Researcher: What does the starting design look like, and how does it sit?

The target is an archaeal ribosomal-protein-alanine N-acetyltransferase: MIRKAKMQDLEELCRIEKLCFKRERYSKEFIFHLLESPDIYSFVFEENKRIVGSVIISFHRNTARIISIAVHPSHRKKRIGKKLLDSAEEKAKQSNIRSIVLEVSTENKDAVKFYLSNKYKIAGLIKDYYGAGRDAYRMSKKL

The starting minibinder is: MIEELTRKVEEKVREELGDDVDIEIKVHPLQKHVNLGDEEDYSEGYRLVFHVYTEDHEFAIVAEPLGNGEYILRIHNLTTKKRKVERIRLSQ

A model of the two together, with the target as the first chain:
Amino acid sequence: MIRKAKMQDLEELCRIEKLCFKRERYSKEFIFHLLESPDIYSFVFEENKRIVGSVIISFHRNTARIISIAVHPSHRKKRIGKKLLDSAEEKAKQSNIRSIVLEVSTENKDAVKFYLSNKYKIAGLIKDYYGAGRDAYRMSKKL
Amino acid sequence: MIEELTRKVEEKVREELGDDVDIEIKVHPLQKHVNLGDEEDYSEGYRLVFHVYTEDHEFAIVAEPLGNGEYILRIHNLTTKKRKVERIRLSQ
């Protein structure tokens, strides 16, 4: 079941970070900052009182930006990523957002494929976005 | 820490555009898209991105911590396509 994230989800969101990443995690401080920010919306996929996926999206004027999508490793085949993305897009439409943008590593082929299959298009390249020699695609979708 | 970084980011934008510009800044952790497939590219998990908006320009500025209060700012003017890398130190 998808619902809006709440501040009381902080510990569960930290748990998802630990389960989704071996060494790279948003800190508890960053997650807290995201949850308290008025321009940032987050949705969670909850199953049996546990969070198994999340999406974080930031609004600015008529554009939304996807900050992250995370899905618990044991739940990847249940199309949870698409359901989270659909919820974020629905919220954006209700909020008069005209387009959604995101930045993703050009080397993250599966994420790029995921967004392409959801009608996002590659709109540009940002050289060295993730560090020297590590470029990002800017991808976008008109709503 | 975020507030001081934001102030430094604004300072760098004004160095490029001048002091008379209206600046809007949105900040978030570096974007990641995990468990949608293989993810081999990682950061230390706490790099911040500052999206800076003015009337005529958009920037993406990635702050990468080096430790001991030092950061690398990777400054991308998305409008002009100019890029700059600067090393800064926070006071605390």

Modeller: The binder's loop from Leu30 to Leu36 reaches in among target Phe21, Tyr26, Tyr115 and Tyr129, pairing its backbone with target Ile67 and Ile69. The binder's strands lie against target His60, Arg65 and Ile126. Every structure and binding outcome here is computed, not measured.

Researcher: Any binding penalty from Leu36Phe?

Modeller: None is predicted, and no bonus either. Leu36 rests on target Phe114, while phenylalanine finds no lasting partner, so that contact seems dispensable. The parent, our best design so far, stays.

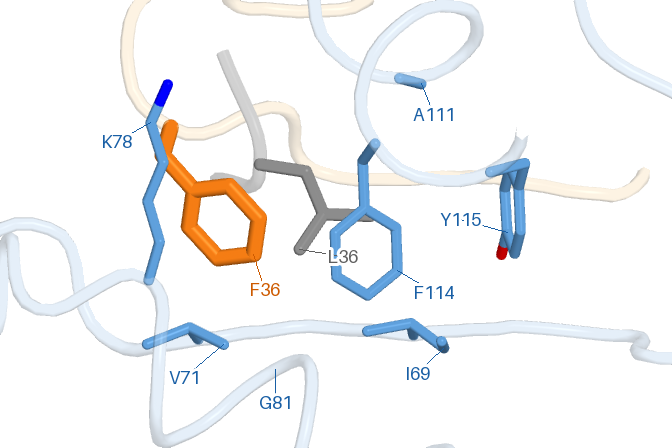
Leu36Phe near target Phe114 and Tyr115, with the old side chain gray, the new one orange and target residues blue. Only one of the repeated predictions is pictured each time, with dashes for its possible hydrogen bonds; the description keeps to bonds found in a majority of the models.

Researcher: Does His28Ile/Lys32Val/Glu58Ile improve or worsen binding?

Modeller: It worsens predicted binding greatly. In the parent, His28 touches target Ile67, loop residue Lys32 forms a salt bridge with target Glu17, and strand residue Glu58 pairs with target Arg65 and Arg138. Nonpolar replacements cannot make those bridges, but the variant cannot be placed reliably, so its contacts are unknown.

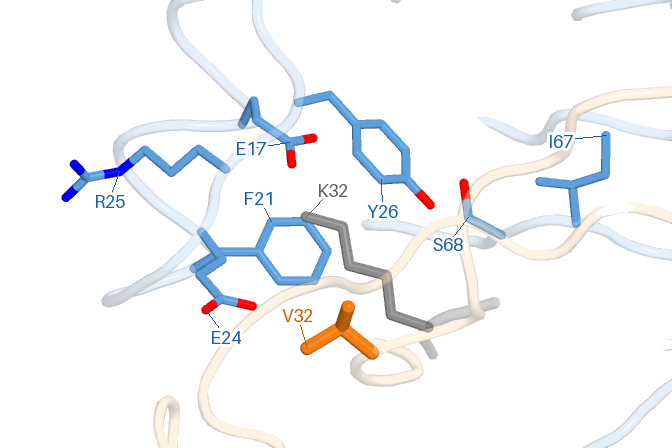
Lys32Val with target Glu17, Phe21 and Tyr26.

Researcher: Is Glu24Thr/Val34Lys/Glu44Asp a neutral change?

Modeller: Yes, neutral in the prediction, so the parent stands. Thr24 still touches target His60 but loses the hydrogen bond to it and the salt bridge to target Arg61. Lys34 adds hydrogen bonds to the backbone of target Cys20 and Val71, and Asp44 only grazes the target. Gains and losses may cancel.

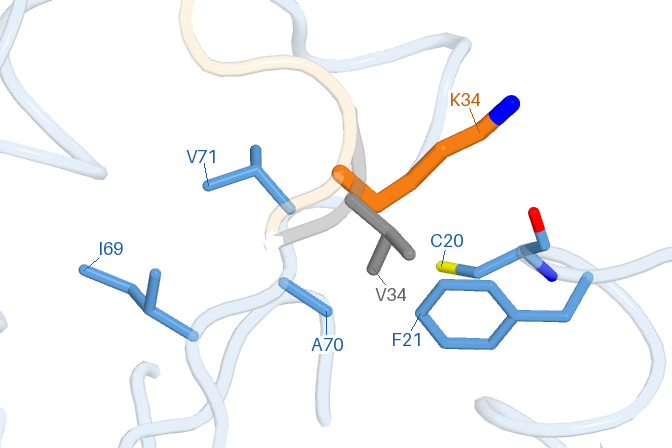
Val34Lys with target Cys20, Phe21 and Val71.

Researcher: Any binding benefit from His51Phe?

Modeller: Yes, a predicted benefit, and this becomes the parent. On the second strand, histidine hydrogen-bonds to target Arg65. Phenylalanine gives up that bond but lies against both Arg65 and target Glu103. The carbon portions of those charged side chains probably suit a nonpolar neighbour.

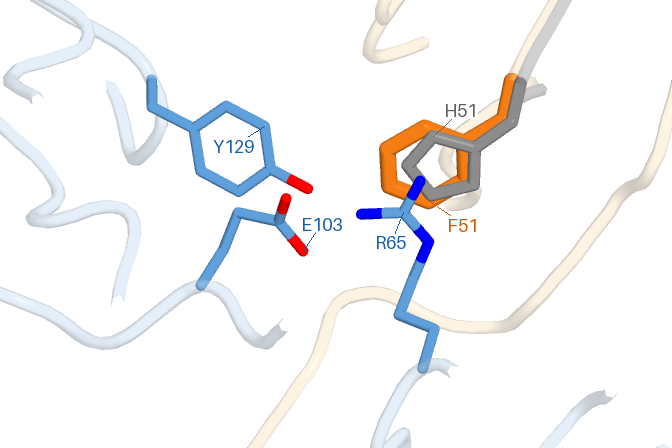
His51Phe with target Arg65, Glu103 and Tyr129.

Researcher: Does Pro29Ser/Lys32Ala carry a binding penalty?

Modeller: Yes, a predicted penalty. Pro29, on the first strand, nestles against target Tyr26, Phe30 and Leu34, while serine keeps only Tyr26. Ala32 loses the bridge to target Glu17 and the backbone pairing. Either substitution could be responsible.

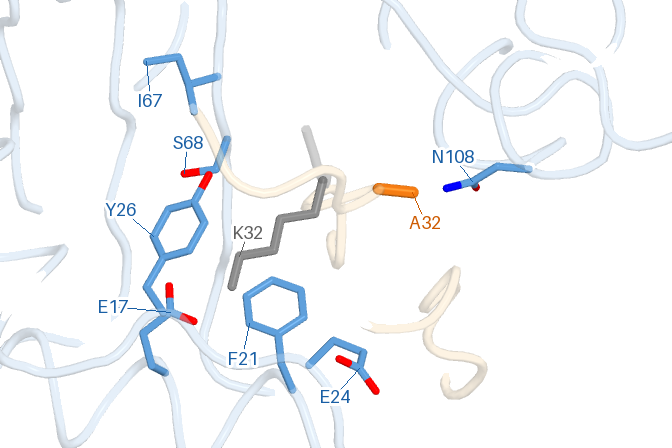
Lys32Ala with target Glu17, Phe21 and Tyr26.

Researcher: Can you tell me whether Val34Leu improves or worsens binding?

Modeller: It improves predicted binding and is carried forward. Both residues pair their backbone with target Ile69, but leucine also reaches the side chains of target Ile69, Ala111 and Phe114. It appears to fill a hydrophobic space that valine is too short for.

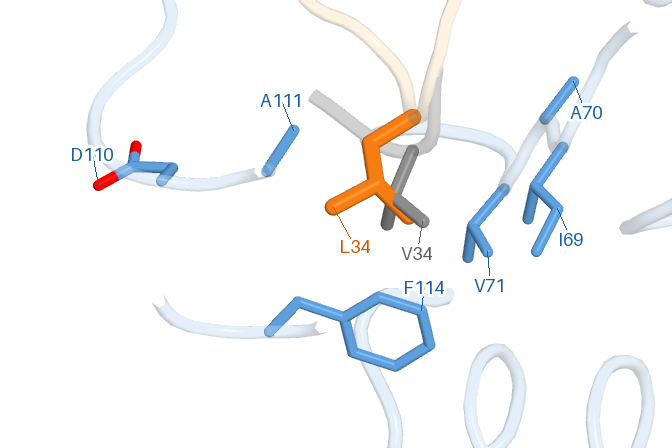
Val34Leu with target Ile69, Ala111 and Phe114.

Researcher: Is Tyr46Ala neutral as far as binding goes?

Modeller: Yes, it is predicted to be neutral and is not adopted. This loop tyrosine lies along target Glu24 to Ser27 and against Phe30. Alanine keeps much of that contact and gains a backbone hydrogen bond with target Arg25, so the ring seems unnecessary.

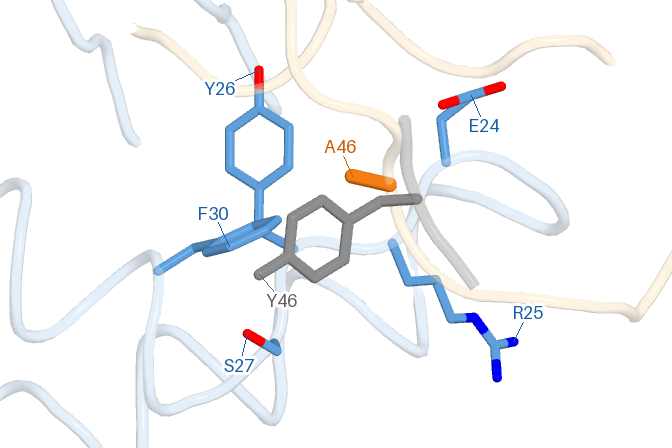
Tyr46Ala with target Arg25, Tyr26 and Phe30.

Researcher: Any binding benefit from Asn35Asp?

Modeller: No predicted benefit, and no harm. Asn35 only brushes the target. Aspartate settles against target Phe21 and its backbone bonds to target Arg76, while binder Leu34 trades target Ala111 for Val71. The parent is unchanged.

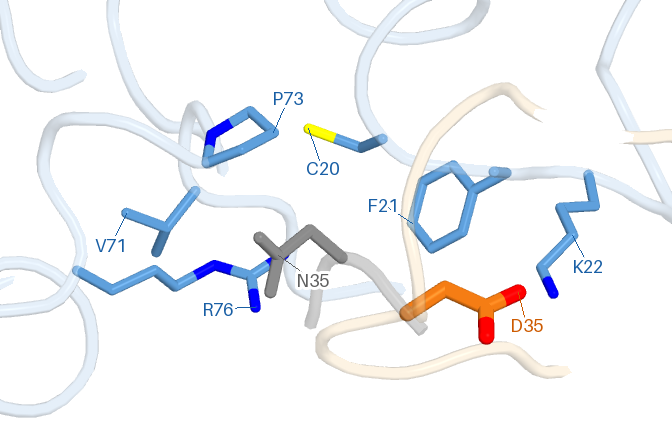
Asn35Asp with target Phe21 and Arg76.

Researcher: Any binding penalty from His33Phe/Leu36Tyr/Arg74Val?

Modeller: Yes, the model gives a penalty. Binder His33 hydrogen-bonds to target Tyr115 and the backbone of target Glu103. Phenylalanine touches more neighbours but cannot make those bonds. Tyr36 finds no stable partner, and Val74, on the fourth strand, loses arginine's contact with target Gly131. The lost hydrogen bonds are a plausible cause, though not an isolated one.

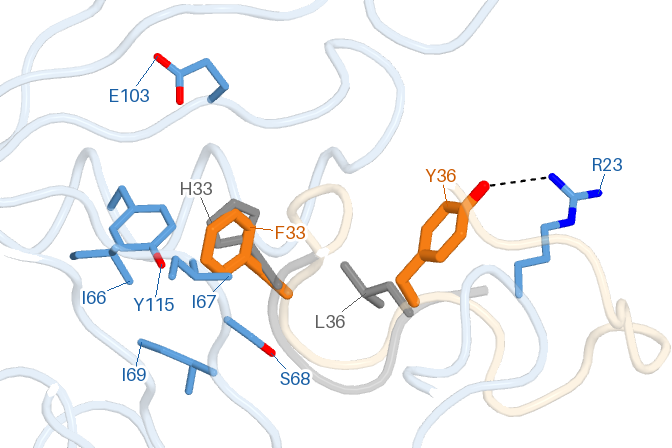
His33Phe and Leu36Tyr with target Arg23, Glu103 and Tyr115.

Researcher: Does Glu24Asp/Glu40Asn/Glu58Met help or hurt binding?

Modeller: It hurts, by prediction. The shorter Asp24 still bonds to target His60 but loses the bridge to target Arg61. Met58 gives up the bridges to target Arg65 and Arg138, and position 40 has little contact either way. The earlier variant with Thr24 tolerates losing Arg61, which tentatively points to position 58.

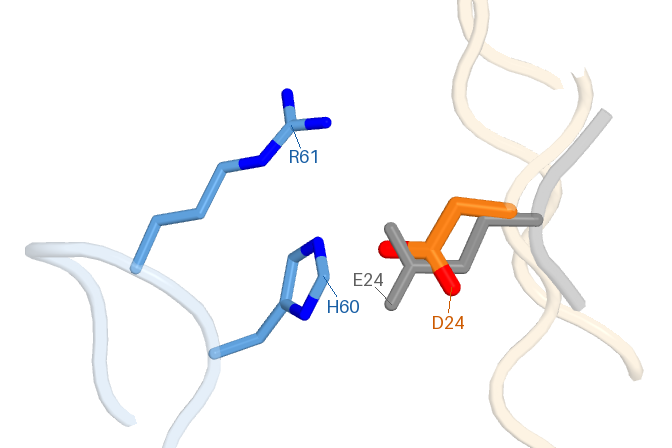
Glu24Asp with target His60 and Arg61.

Researcher: Is Leu78Pro a neutral change?

Modeller: No, it is predicted to be detrimental. Leu78, in a loop after the fourth strand, leans on target Ile126. Proline loses that contact, and binder His76 also comes away from target Ile126 and Tyr129. Its rigid backbone may distort this edge.

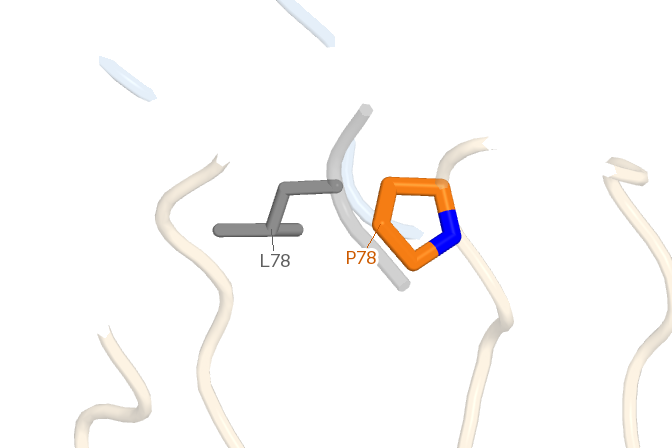
Leu78Pro, with the old binder laid onto the new pose and no target residue close enough to be drawn.

Researcher: Any binding benefit from Leu30Ala?

Modeller: None. It is a large predicted liability. Leu30 lies against target Tyr129 and Tyr130. Alanine keeps Tyr130 and the backbone bond to target Tyr26 but misses Tyr129, and binder Tyr46 loses contact with target Tyr26 and Phe30. Leucine's bulk probably seats the loop against these aromatic rings.

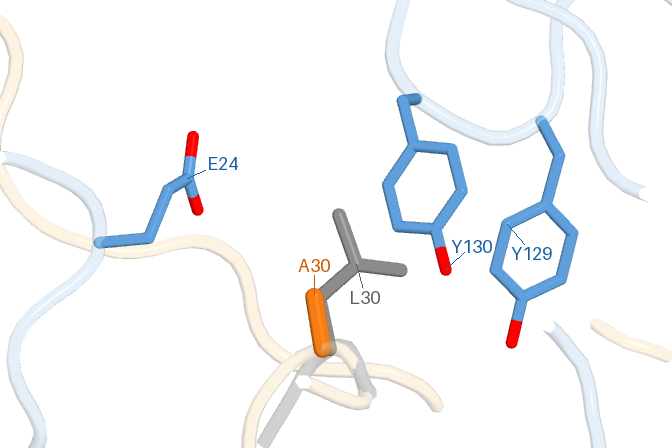
Leu30Ala with target Glu24, Tyr129 and Tyr130.

Researcher: Is there a binding penalty from Phe51Met?

Modeller: No penalty and no bonus are predicted, so Phe51 stays. Methionine still covers target Arg65, though it loses target Glu103. With both doing better than histidine, nonpolar bulk seems to matter more here than a ring.

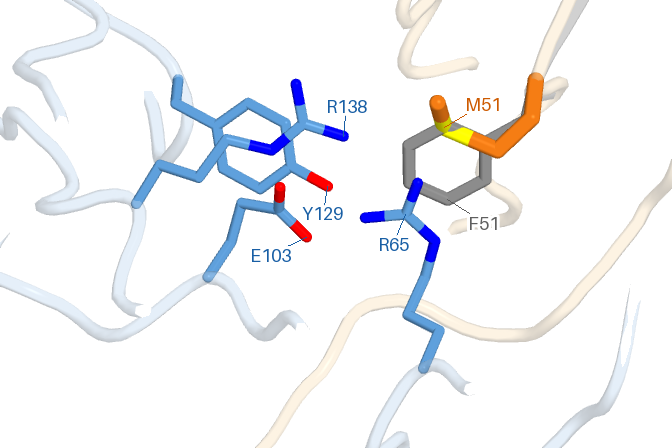
Phe51Met with target Arg65 and Glu103.

Researcher: Does Gln31Tyr improve or worsen binding?

Modeller: It sharply worsens predicted binding. Gln31 hydrogen-bonds to target Glu103 and Tyr129, and through its backbone to target Tyr130. Tyrosine retains only the contact with target Ile67, and neighbouring Lys32 loses its bridge to target Glu17. The ring likely fits this polar site poorly and displaces the loop.

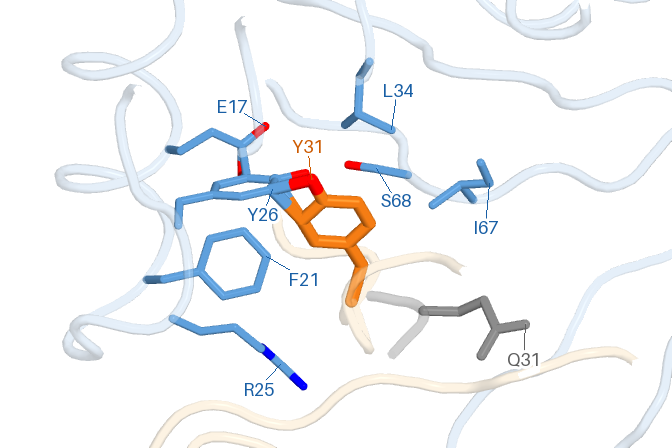
Gln31Tyr with target Glu17, Tyr26 and Ile67.

Researcher: Is Lys32Arg/Gly37Glu/Tyr46Ala neutral for binding?

Modeller: No, it is predicted to be beneficial and becomes the parent. Arg32 keeps lysine's bridge and backbone pairing, while its guanidinium group can reach more partners, and it adds hydrogen bonds to target Tyr26 and Ser68. Glu37 touches target Asn108, where glycine has hardly any target contact. Ala46 behaves as it does alone, when it is neutral, so the gain probably comes from Arg32, Glu37 or both.

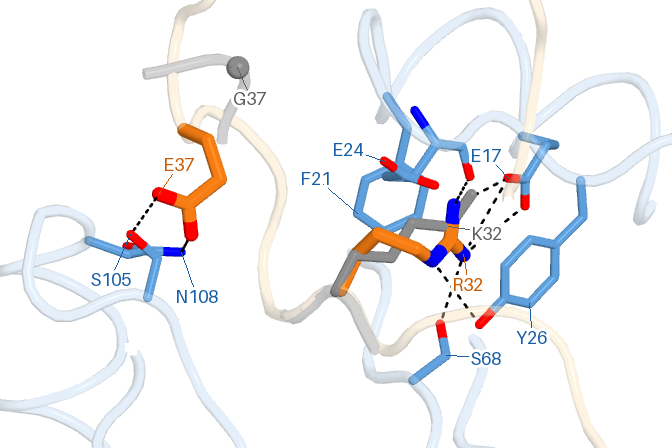
Lys32Arg and Gly37Glu with target Glu17, Tyr26, Ser68 and Asn108.

Researcher: Any binding benefit from Asn35Asp/Arg83Ile?

Modeller: Yes, a computed benefit, and both are kept. Asp35 moves from target Cys20 to Phe21 and bonds to target Arg76 as before, now also to target Asn108. On the fifth strand, Ile83 still touches target Lys127 but loses arginine's bridge to target Asp128, whose backbone now bonds to binder Arg74. Asp35 alone is neutral on an earlier parent, so the gain could reflect Ile83 or the loop's new surroundings.

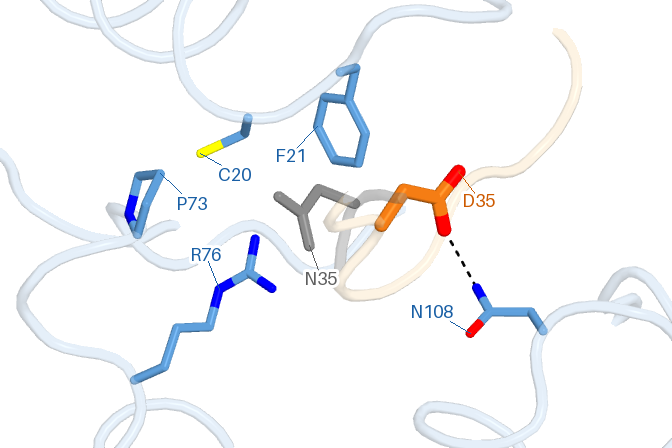
Asn35Asp with target Phe21, Arg76 and Asn108.

Researcher: Any binding penalty from Arg32Ala?

Modeller: Yes, a heavy predicted penalty. Alanine keeps the backbone pairing with target Ile67 and Ile69 but loses the bridge to target Glu17 and the hydrogen bonds to target Glu24, Tyr26 and Ser68. This single substitution suggests the side chain itself is an anchor, consistent with the earlier variants carrying valine or alanine here.

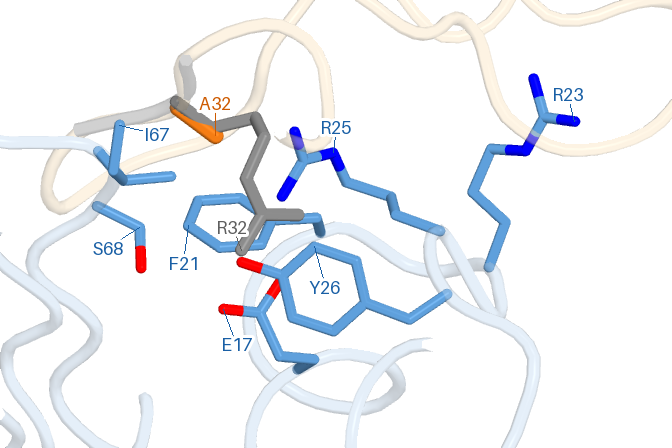
Arg32Ala with target Glu17, Phe21 and Tyr26.

Researcher: Which design comes out best?

Modeller: The one carrying Lys32Arg/Val34Leu/Asn35Asp/Gly37Glu/Tyr46Ala/His51Phe/Arg83Ile. It has a confidently modelled interface and is predicted to bind far better than the start.

Its sequence is: MIEELTRKVEEKVREELGDDVDIEIKVHPLQRHLDLEDEEDYSEGARLVFFVYTEDHEFAIVAEPLGNGEYILRIHNLTTKKIKVERIRLSQ

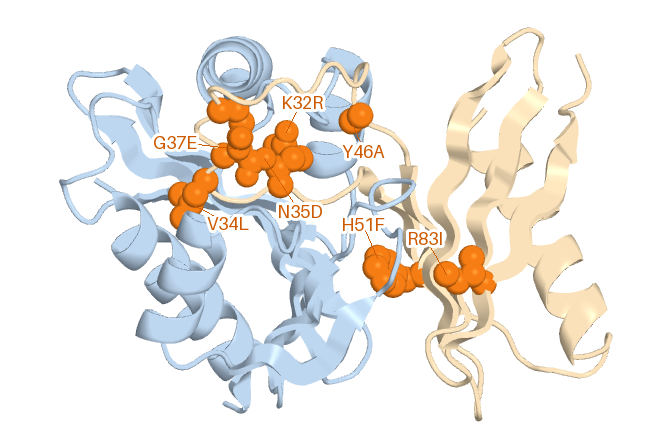
The whole final complex, with the target pale blue, the binder pale orange and side chains that differ from the start as orange spheres.

Researcher: What does this target want from a binder?

Modeller: The predictions favor a closely fitted loop from binder positions 30 to 34. That means leucine at 30 against target Tyr129 and Tyr130, glutamine at 31 bonding to target Glu103 and Tyr129, and a long, positive side chain at 32 for target Glu17. Leucine at 34 suits the hydrophobic patch at target Ile69 and Phe114. Outside that loop, they favor nonpolar bulk at 51 over target Arg65 and leucine at 78 on target Ile126.

Binder Pro29, His33 and Glu58 look worth keeping, though the evidence comes only from combined substitutions. Positions 36 and 46 appear tolerant. The predictions argue against shrinking 30 or 32, putting tyrosine at 31, or placing proline at 78.